Q: Which residue stands out at this binding site?

A: A phenylalanine on one of the target's helices, an aromatic ring in a patch edged with arginines. The target is an AfsR/SARP family transcriptional regulator from Frankia, possibly just one domain of it. Structures and binding effects here are computed rather than measured, and may be mistaken.

Q: The target's sequence is: MADGYDFDRCRFDDLYRAGRTAAARRDAEAASRLLGQALREWRGPALADVKRGSLSAPHVMALEEARLHATELRIEADLALGRHHELVPELEDLISLHPMHDLHAQLMVAHSRSGHPKRAASVFRRLRSTLIDTMGIEPTFRTSNLMRAILAGSDLLLGDRWESSPQAFRQGTGRQLTRAR

The starting minibinder is: MDEDDEAKINEFLDVIADPKVEFSSEEEEKAEALAQDYGLDDLVDFDRLRAMSDDELFDVAREVVRRLEQ

Structure prediction before any mutation:
């Protein structure tokens, strides 16, 4: 069980599922911890012998997509926890390694919360240039709205999952009159 | 501001983020008309925008948003 194939797929799946459940209930601390644990079970490529031809490409791709989704969700939880300074170099590395998995919005949030909104704008311009050059498309409305929120100096950059949490209220706004209902 | 104006403003902000993109005369007329409608005519001068640095364009974009969200 200590070889590259001894990576316990069941342990990863259990931690990943628990982390997704924590994220769904907006528990950023638990989501960060559980998804971090799931990712630390990973010892290099999920199927280190894929080039030897023992398993099909679709199984490897499905496993890598789960790994990337766990990474994205962990990063969003860490952003909600205020860990933006630590995330910038990691996000830059991940974007370089995984150009198909778009983490540019998360990097824009990390830069803006680190006090560098002009660096967030530079990330947006690079993304836009790449999308136009390779695919002939503009960024999504969601990404453009994020850029506009950054220009406005908004604290509400992570969308509904994380910005409506009780933790976001306590950190960002002081007292809200939510109990008027 | 209605949703249609919101989409037009986001499109304009995306375009000024890349000042080397060539604009058709129609695109410039739309942006100038939008600028007139929202009190932005002093900011929307395409000859000046093309000459600006990325930092200067960011500051223009920030001022556009500030005026629209007062």
């Amino acid at each position: 069980m200590a070889d590259g194939y001894d990576f316990d797929r069941c342990r990863f799946d259990d931690l990943y599922r628990a982390g997704r459940t924590a994220a769904a209930r907006r528990d950023a601390e638990a989501a960060s911890r559980l998804l971090g644990q799931a990712l630390r079970e990973w010892r290099g490529p999920a199927l280190a012998d894929v080039k030897r031809g023992s398993l099909s490409a679709p199984h490897v791709m499905a496993l890598e997509e789960a790994r990337l989704h766990a990474t994205e969700l962990r990063i969003e939880a860490d952003l909600a926890l205020g860990r933006h300074h630590e995330l910038v170099p990691e996000l830059e590395d991940l974007i370089s390694l995984h150009p198909m998995h778009d983490l540019h919005a998360q990097l824009m949030v990390a830069h803006s919360r680190s006090g560098h909104p002009k660096r967030a704008a530079s990330v947006f311009r690079r993304l836009r240039s790449t999308l136009i050059d390779t695919m002939g498309i503009e960024p999504t409305f969601r990404t453009s709205n994020l850029m506009r929120a950054i220009l406005a100096g908004s604290d509400l950059l992570l969308g509904d999952r994380w910005e409506s949490s009780p933790q976001a209220f306590r950190q960002g706004t002081g007292r809200q009159l939510t109990r008027a209902r | 501001m209605d949703e249609d104006d919101e989409a037009k403003i986001n499109e304009f902000l995306d375009v000024i983020a890349d000042p080397k993109v060539e604009f058709s005369s129609e695109e410039e007329e739309k942006a100038e008309a939008l600028a007139q409608d929202y009190g932005l005519d002093d900011l929307v001068d395409f000859d000046r925008l093309r000459a600006m640095s990325d930092d200067e364009l960011f500051d223009v974009a920030r001022e556009v948003v500030r005026r629209l969200e007062q």

How do they meet?

A: The binder has 70 residues, so every number above that belongs to the target. On the binder's first helix, Asp14 lies against that phenylalanine, Phe124, Asn10 hydrogen-bonds to Asn145, and Leu13 rests on Arg148. On its fourth helix, Phe58, Ala61, Arg62 and Val65 gather around the target's Leu151. Acidic binder residues form salt bridges with Lys118, Arg125, Arg128 and Arg148. This design is the running best to begin with.

Q: What happens to predicted binding with Asn10Gln and Phe58Trp?

A: It gets much weaker. Asn10 hydrogen-bonds to the target's Asn145, and Phe58 sits against Pro117, Lys118, Ala121 and Leu151. Both replacements are larger and may not fit, but the variant has no reliable placement on the target to show this.

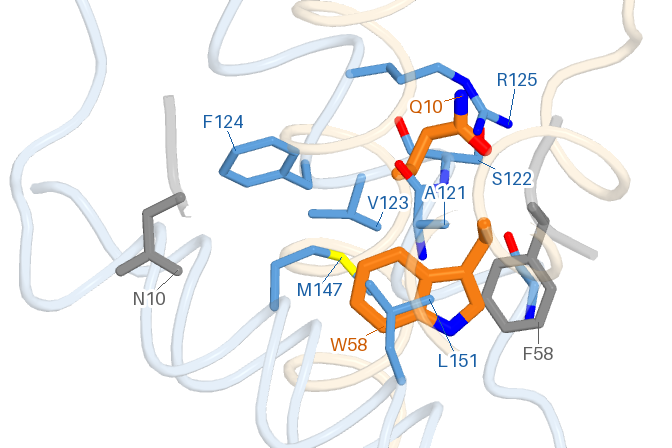
Phe58Trp and Asn10Gln overlaid on the earlier pose near Lys118, Ala121 and Leu151, with old side chains gray, new ones orange and target residues blue. In every panel, a dashed line is a polar contact in that particular model; the text goes by what most predictions agree on, which may be fewer bonds.

Q: Would the binder be expected to bind better or worse after Leu13Glu and Arg62Tyr?

A: Far worse. Leu13 lies along the target's Arg148, and Arg62 along Leu151. Glutamate might seem a natural partner for arginine, but it gives up a nonpolar surface, while tyrosine swaps a flexible chain for a rigid ring. No dependable bound structure emerges, so either could be responsible.

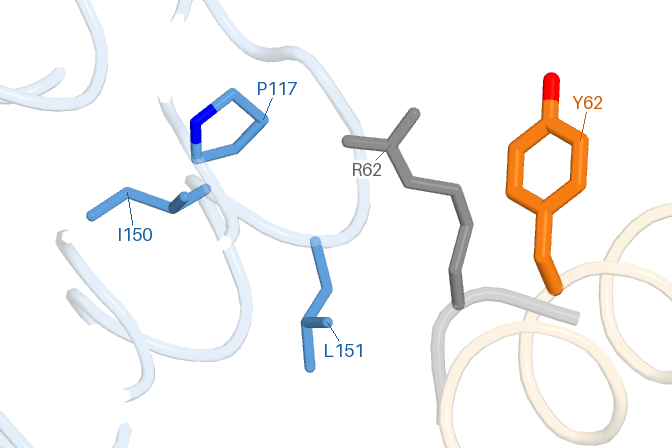
Arg62Tyr overlaid on the earlier pose beside the target's Pro117, Ile150 and Leu151.

Q: Is the version with Asp14Ile and Asp18Glu a better binder than the running best?

A: No, it is predicted to be poorer. Asp14 touches the target's Phe124 and hydrogen-bonds to Ser144, though it sits near the like-charged Glu138. Asp18 pairs with Arg128. Isoleucine removes the repulsion but adds branched bulk, and glutamate lengthens the reach of the charge. Where they end up is uncertain.

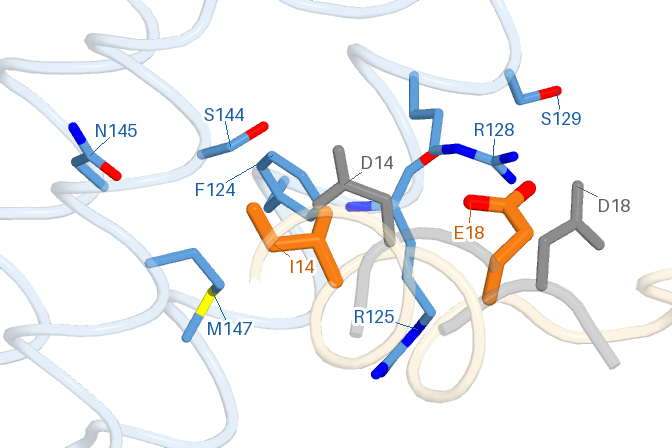
Asp14Ile and Asp18Glu overlaid on the earlier pose near the target's Phe124, Arg128 and Ser144.

Q: True or false: Glu6Asp with Glu69Asp strengthens binding.

A: False; predicted binding is essentially unchanged. Both glutamates form salt bridges with the target's Arg148. In a shifted pose, Asp6 keeps its bridge, Asp69 only grazes Ala152, and the binder's Asn10 gains a hydrogen bond to Arg148, which may compensate. Neither replacement is kept.

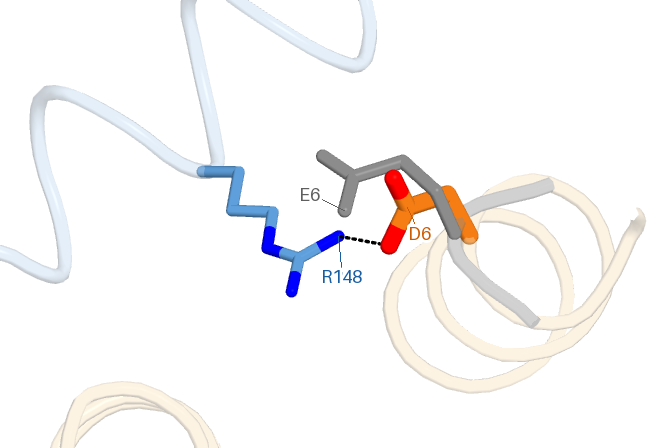
Glu6Asp beside the target's Arg148, with the old binder laid onto the new pose.

Q: Do Asp14Val and Asp55Trp reduce the binder's hold on the target?

A: Yes, the predicted hold is greatly reduced. Valine, like isoleucine, branches close to the backbone, which suits a helix poorly and may crowd the target's Phe124. Tryptophan puts a large ring where Asp55 only brushes Lys118. Without a trustworthy pose, these remain guesses.

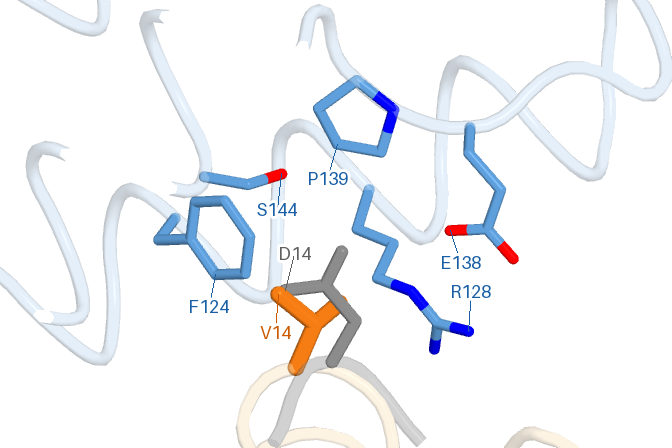
Asp14Val near the target's Phe124, Arg128, Glu138 and Ser144.

Q: If Asn10Leu and Phe58Leu went in, would the complex be more or less stable?

A: Much less stable, by prediction. Leucine cannot make Asn10's hydrogen bond to the target's Asn145, and it offers less surface than Phe58 to the patch around Ala121 and Leu151. Both losses are plausible, though the binder finds no clear position.

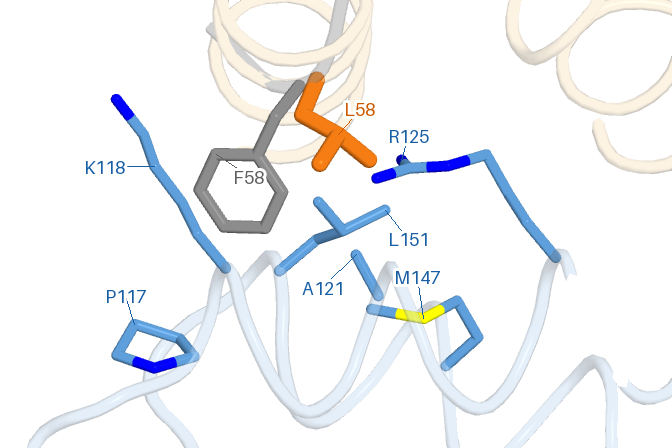
Phe58Leu overlaid on the earlier pose near the target's Pro117, Ala121 and Leu151.

Q: What happens if we go with Ala17Asn and Asp55Asn?

A: Predicted binding drops sharply. Ala17 makes only glancing contact with the target's Phe124 and Arg125, as Asp55 does with Lys118. One replacement brings a polar amide toward an aromatic ring, and the other removes a negative charge near a lysine. The pose is too uncertain to tell which matters.

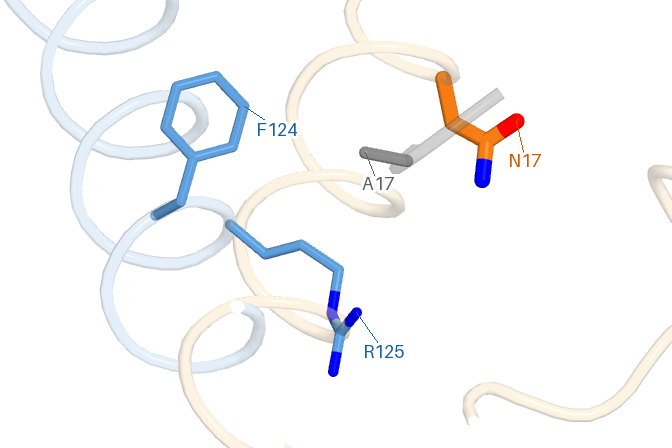
Ala17Asn overlaid on the earlier pose beside the target's Phe124 and Arg125.

Q: Better or worse after Glu6Phe and Val65Lys?

A: Far worse, the prediction says. Phenylalanine cannot keep Glu6's salt bridge to the target's Arg148. Val65 nestles against Arg148, Leu151 and Ala152, where lysine would bring a positive charge near another. The complex is not reliably modelled, but both changes plausibly work against that arginine.

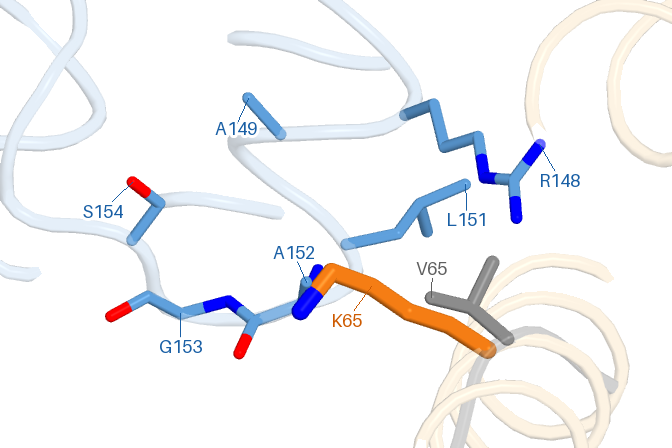
Val65Lys overlaid on the earlier pose near the target's Arg148, Leu151 and Ala152.

Q: Does the version with Ala17Leu and Val21Gln beat the running best?

A: Yes, it is predicted to bind far better. Where Ala17 hardly reaches the target, Leu17 packs against Phe124 and Met147 and has a backbone hydrogen bond with Arg125. Gln21, like the valine, only skims Arg128. The binder's Glu6 also gains contact with Phe141, and Leu13 with Leu151. Filling a nonpolar gap is a tempting explanation, but the replacements arrive together, so neither can take the credit. Both enter the running best.

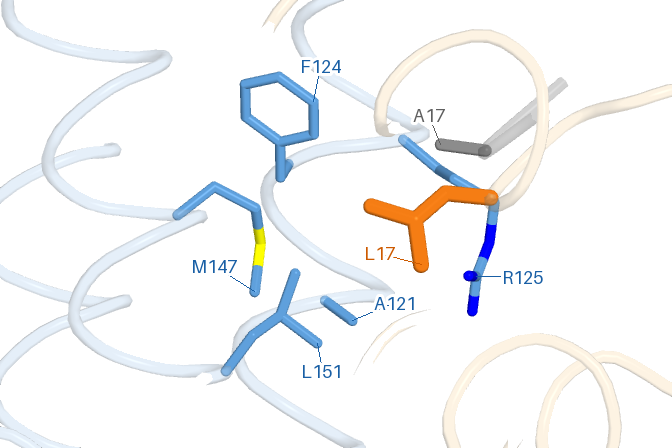
Ala17Leu among the target's Phe124, Arg125, Met147 and Leu151.

Q: True or false: adding Glu6Lys and Asp54Leu strengthens binding.

A: False; predicted binding is much weaker. Glu6 pairs with the target's Arg148, and Asp54 with Arg125. Reversing one charge and erasing the other would forfeit both salt bridges, a likely cause, although no credible pose is available to confirm it.

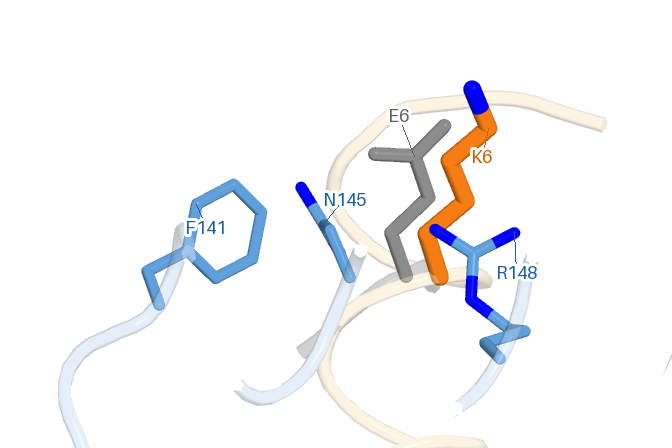
Glu6Lys overlaid on the earlier pose near the target's Phe141, Asn145 and Arg148.

Q: Do Gln21Arg and Phe58Met loosen the hold?

A: Yes, considerably, in the prediction. Arg21 loses glutamine's light touch on the target's Arg128, perhaps through repulsion. Met58 still meets Pro117, Lys118 and Leu151 but misses Ala121, and the binder's Val65 comes off Ala152. Asp14 gains a backbone hydrogen bond with Arg125, yet a flexible methionine may fill this patch less well than a ring.

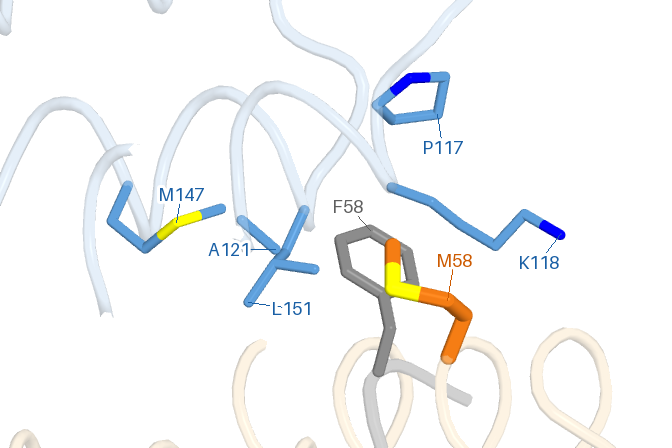
Phe58Met beside the target's Pro117, Lys118, Ala121 and Leu151.

Q: With Asn10Leu and Val65Tyr, is the modelled complex more or less stable?

A: Much less stable. In the running best, Asn10 touches the target's Ser144 and hydrogen-bonds to Asn145 and Arg148, whereas Leu10 merely leans on Arg148. Tyr65 keeps Ala152 but loses Leu151. The pose shifts, taking the binder's Glu6 off Phe141, and new contacts from Asp18 to Arg128 and Phe58 to Met147 apparently cannot make up for it.

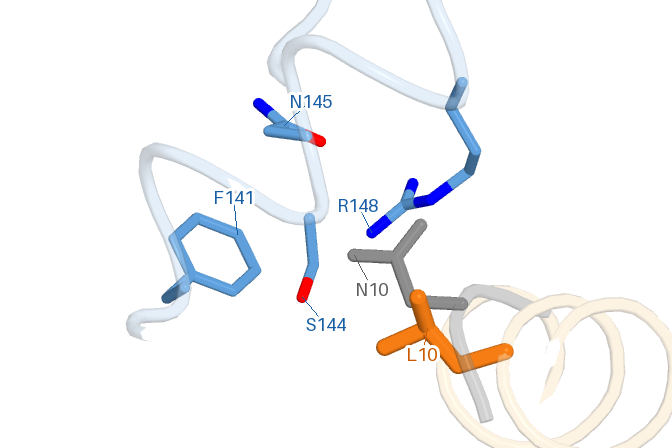
Asn10Leu near the target's Ser144, Asn145 and Arg148.

Q: What happens to binding with Asn10Tyr and Leu13Thr?

A: It is predicted to weaken greatly. Tyr10 lies on the target's Arg148 and has a backbone hydrogen bond with it, but loses Asn145. The smaller Thr13 keeps Leu151 and lets go of Arg148. The binder's Glu6 loses both its salt bridge and its contact with Phe141, suggesting that the disturbance spreads along the helix.

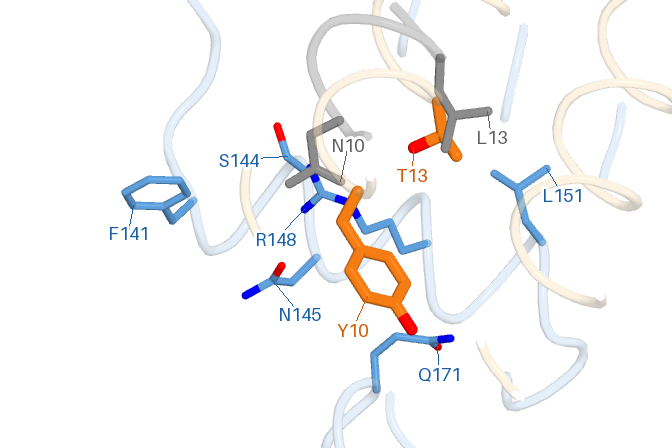
Asn10Tyr and Leu13Thr near the target's Asn145, Arg148 and Leu151.

Q: Would it bind better or worse after Gln21Glu and Val65Ile?

A: Much worse, as modelled. Glu21 makes no lasting contact, despite the target's Arg128 nearby. Ile65 keeps valine's contacts with Leu151 and Ala152 and adds Arg148. These contacts do not explain so large a loss.

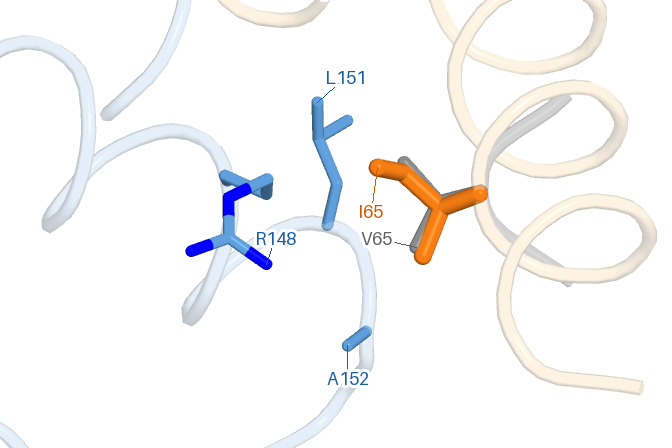
Val65Ile against the target's Arg148, Leu151 and Ala152.

Q: Is the version with Leu13Tyr and Phe58Tyr better than the running best?

A: No, it is expected to be a far poorer binder. Each tyrosine touches the same target residues as its predecessor. The binder's Asp18 gains a salt bridge to Arg128, while Glu6 leaves Phe141. Extra bulk or poorly accommodated hydroxyls could be costly, but the contacts reveal little.

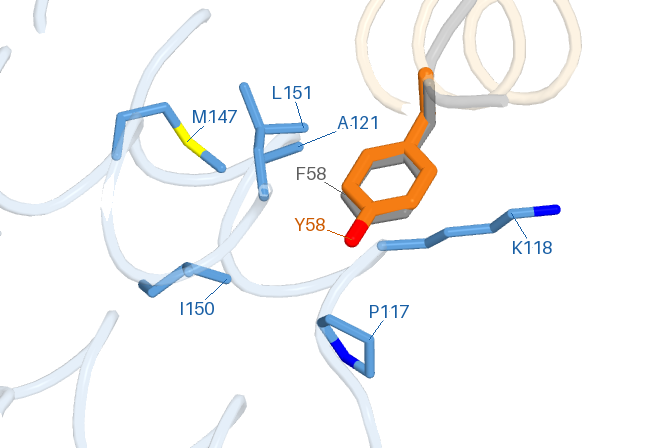
Phe58Tyr beside the target's Pro117, Lys118, Ala121 and Leu151.

Q: True or false: Leu17Phe with Asp18Ala strengthens binding.

A: False; predicted binding falls steeply. Phe17 reaches more of the target, adding Ala121 and Leu151, but the backbone hydrogen bond with Arg125 disappears. Ala18 gives up aspartate's contact with Arg125 and just grazes Arg128. The binder's Ile9 and Glu69 both pick up Arg148, so broader contact is no guarantee. Losing an acid beside arginines may outweigh it.

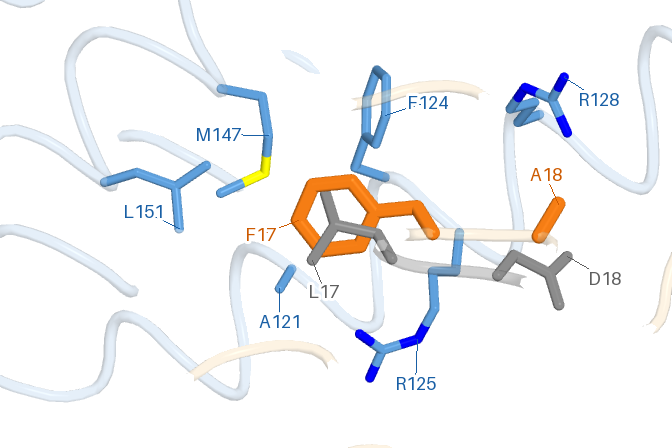
Leu17Phe and Asp18Ala near the target's Phe124, Arg125 and Arg128.

Q: Do Leu13Ile and Asp14Ala reduce the hold?

A: No, the predicted hold becomes firmer. Ile13 stays on the target's Arg148 and releases Leu151, which the binder's Leu17 now reaches. Ala14 keeps aspartate's contacts with Phe124 and Arg128 without its charge near Glu138. That relief, from a small residue that suits a helix, may help, although the binder's Glu11 now approaches Glu138 instead. The pair joins the running best, with their separate contributions unknown.

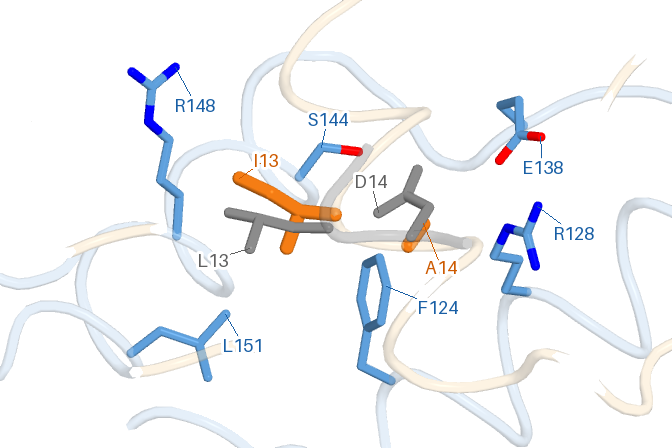
Asp14Ala and Leu13Ile near the target's Phe124, Glu138, Arg148 and Leu151.

Q: If Leu17Ala and Phe23Glu went in, would the complex be more or less stable?

A: About equally stable, by prediction. Ala17 keeps the backbone hydrogen bond with the target's Arg125 but loses Phe124, Met147 and Leu151. Neither residue at position 23 engages the target steadily. The binder's Asp54 loses its salt bridge, while Asp18 gains one with Arg128 and Asn10 hydrogen-bonds to Ser144. These may balance out, and Leu17 looks less essential than its contacts suggest. The running best stays.

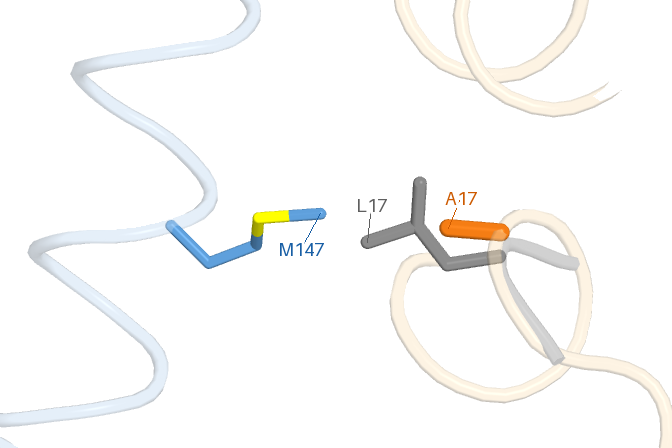
Leu17Ala beside the target's Met147, with the old binder laid onto the new pose.

Q: Which design is best overall?

A: The one carrying Leu13Ile, Asp14Ala, Ala17Leu and Val21Gln. It is predicted to bind far better than the start, with a confidently modelled interface in which Gln21 hydrogen-bonds to the target's Ser129.

Its sequence is: MDEDDEAKINEFIAVILDPKQEFSSEEEEKAEALAQDYGLDDLVDFDRLRAMSDDELFDVAREVVRRLEQ

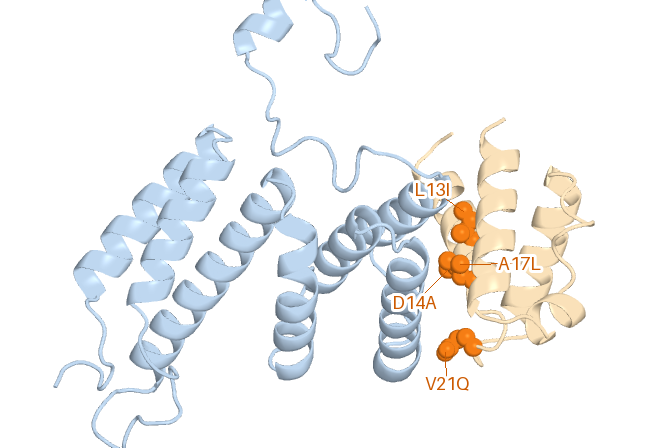
The final complex, with the target pale blue, the binder pale orange and side chains that differ from the start as orange spheres.

Q: What does this target want from a binder?

A: Every replacement comes paired with another, so single-position lessons are inferences. The predictions favor closely fitted nonpolar side chains at the center: Phe58 against the target's Pro117, Lys118, Ala121 and Leu151, Val65 by Leu151 and Ala152, and isoleucine or leucine at 13 along Arg148. Near Phe124, they favor a small, uncharged Ala14 and Leu17, though alanine at 17 is tolerated in one pairing.

Around that center, they favor Asn10 for hydrogen bonding to the target's Asn145, a neutral Gln21 near Ser129, and acids facing its positive residues: position 6 for Arg148, 18 and 54 near Arg125, and 59 for Lys118. The salt bridge from Glu69 appears dispensable.

The predictions argue against replacing Asn10, Phe58 or Val65, even with close relatives. They also disfavor removing the acid at 6, branched residues at 14, either charge at 21, and large rings introduced at 13 or 17.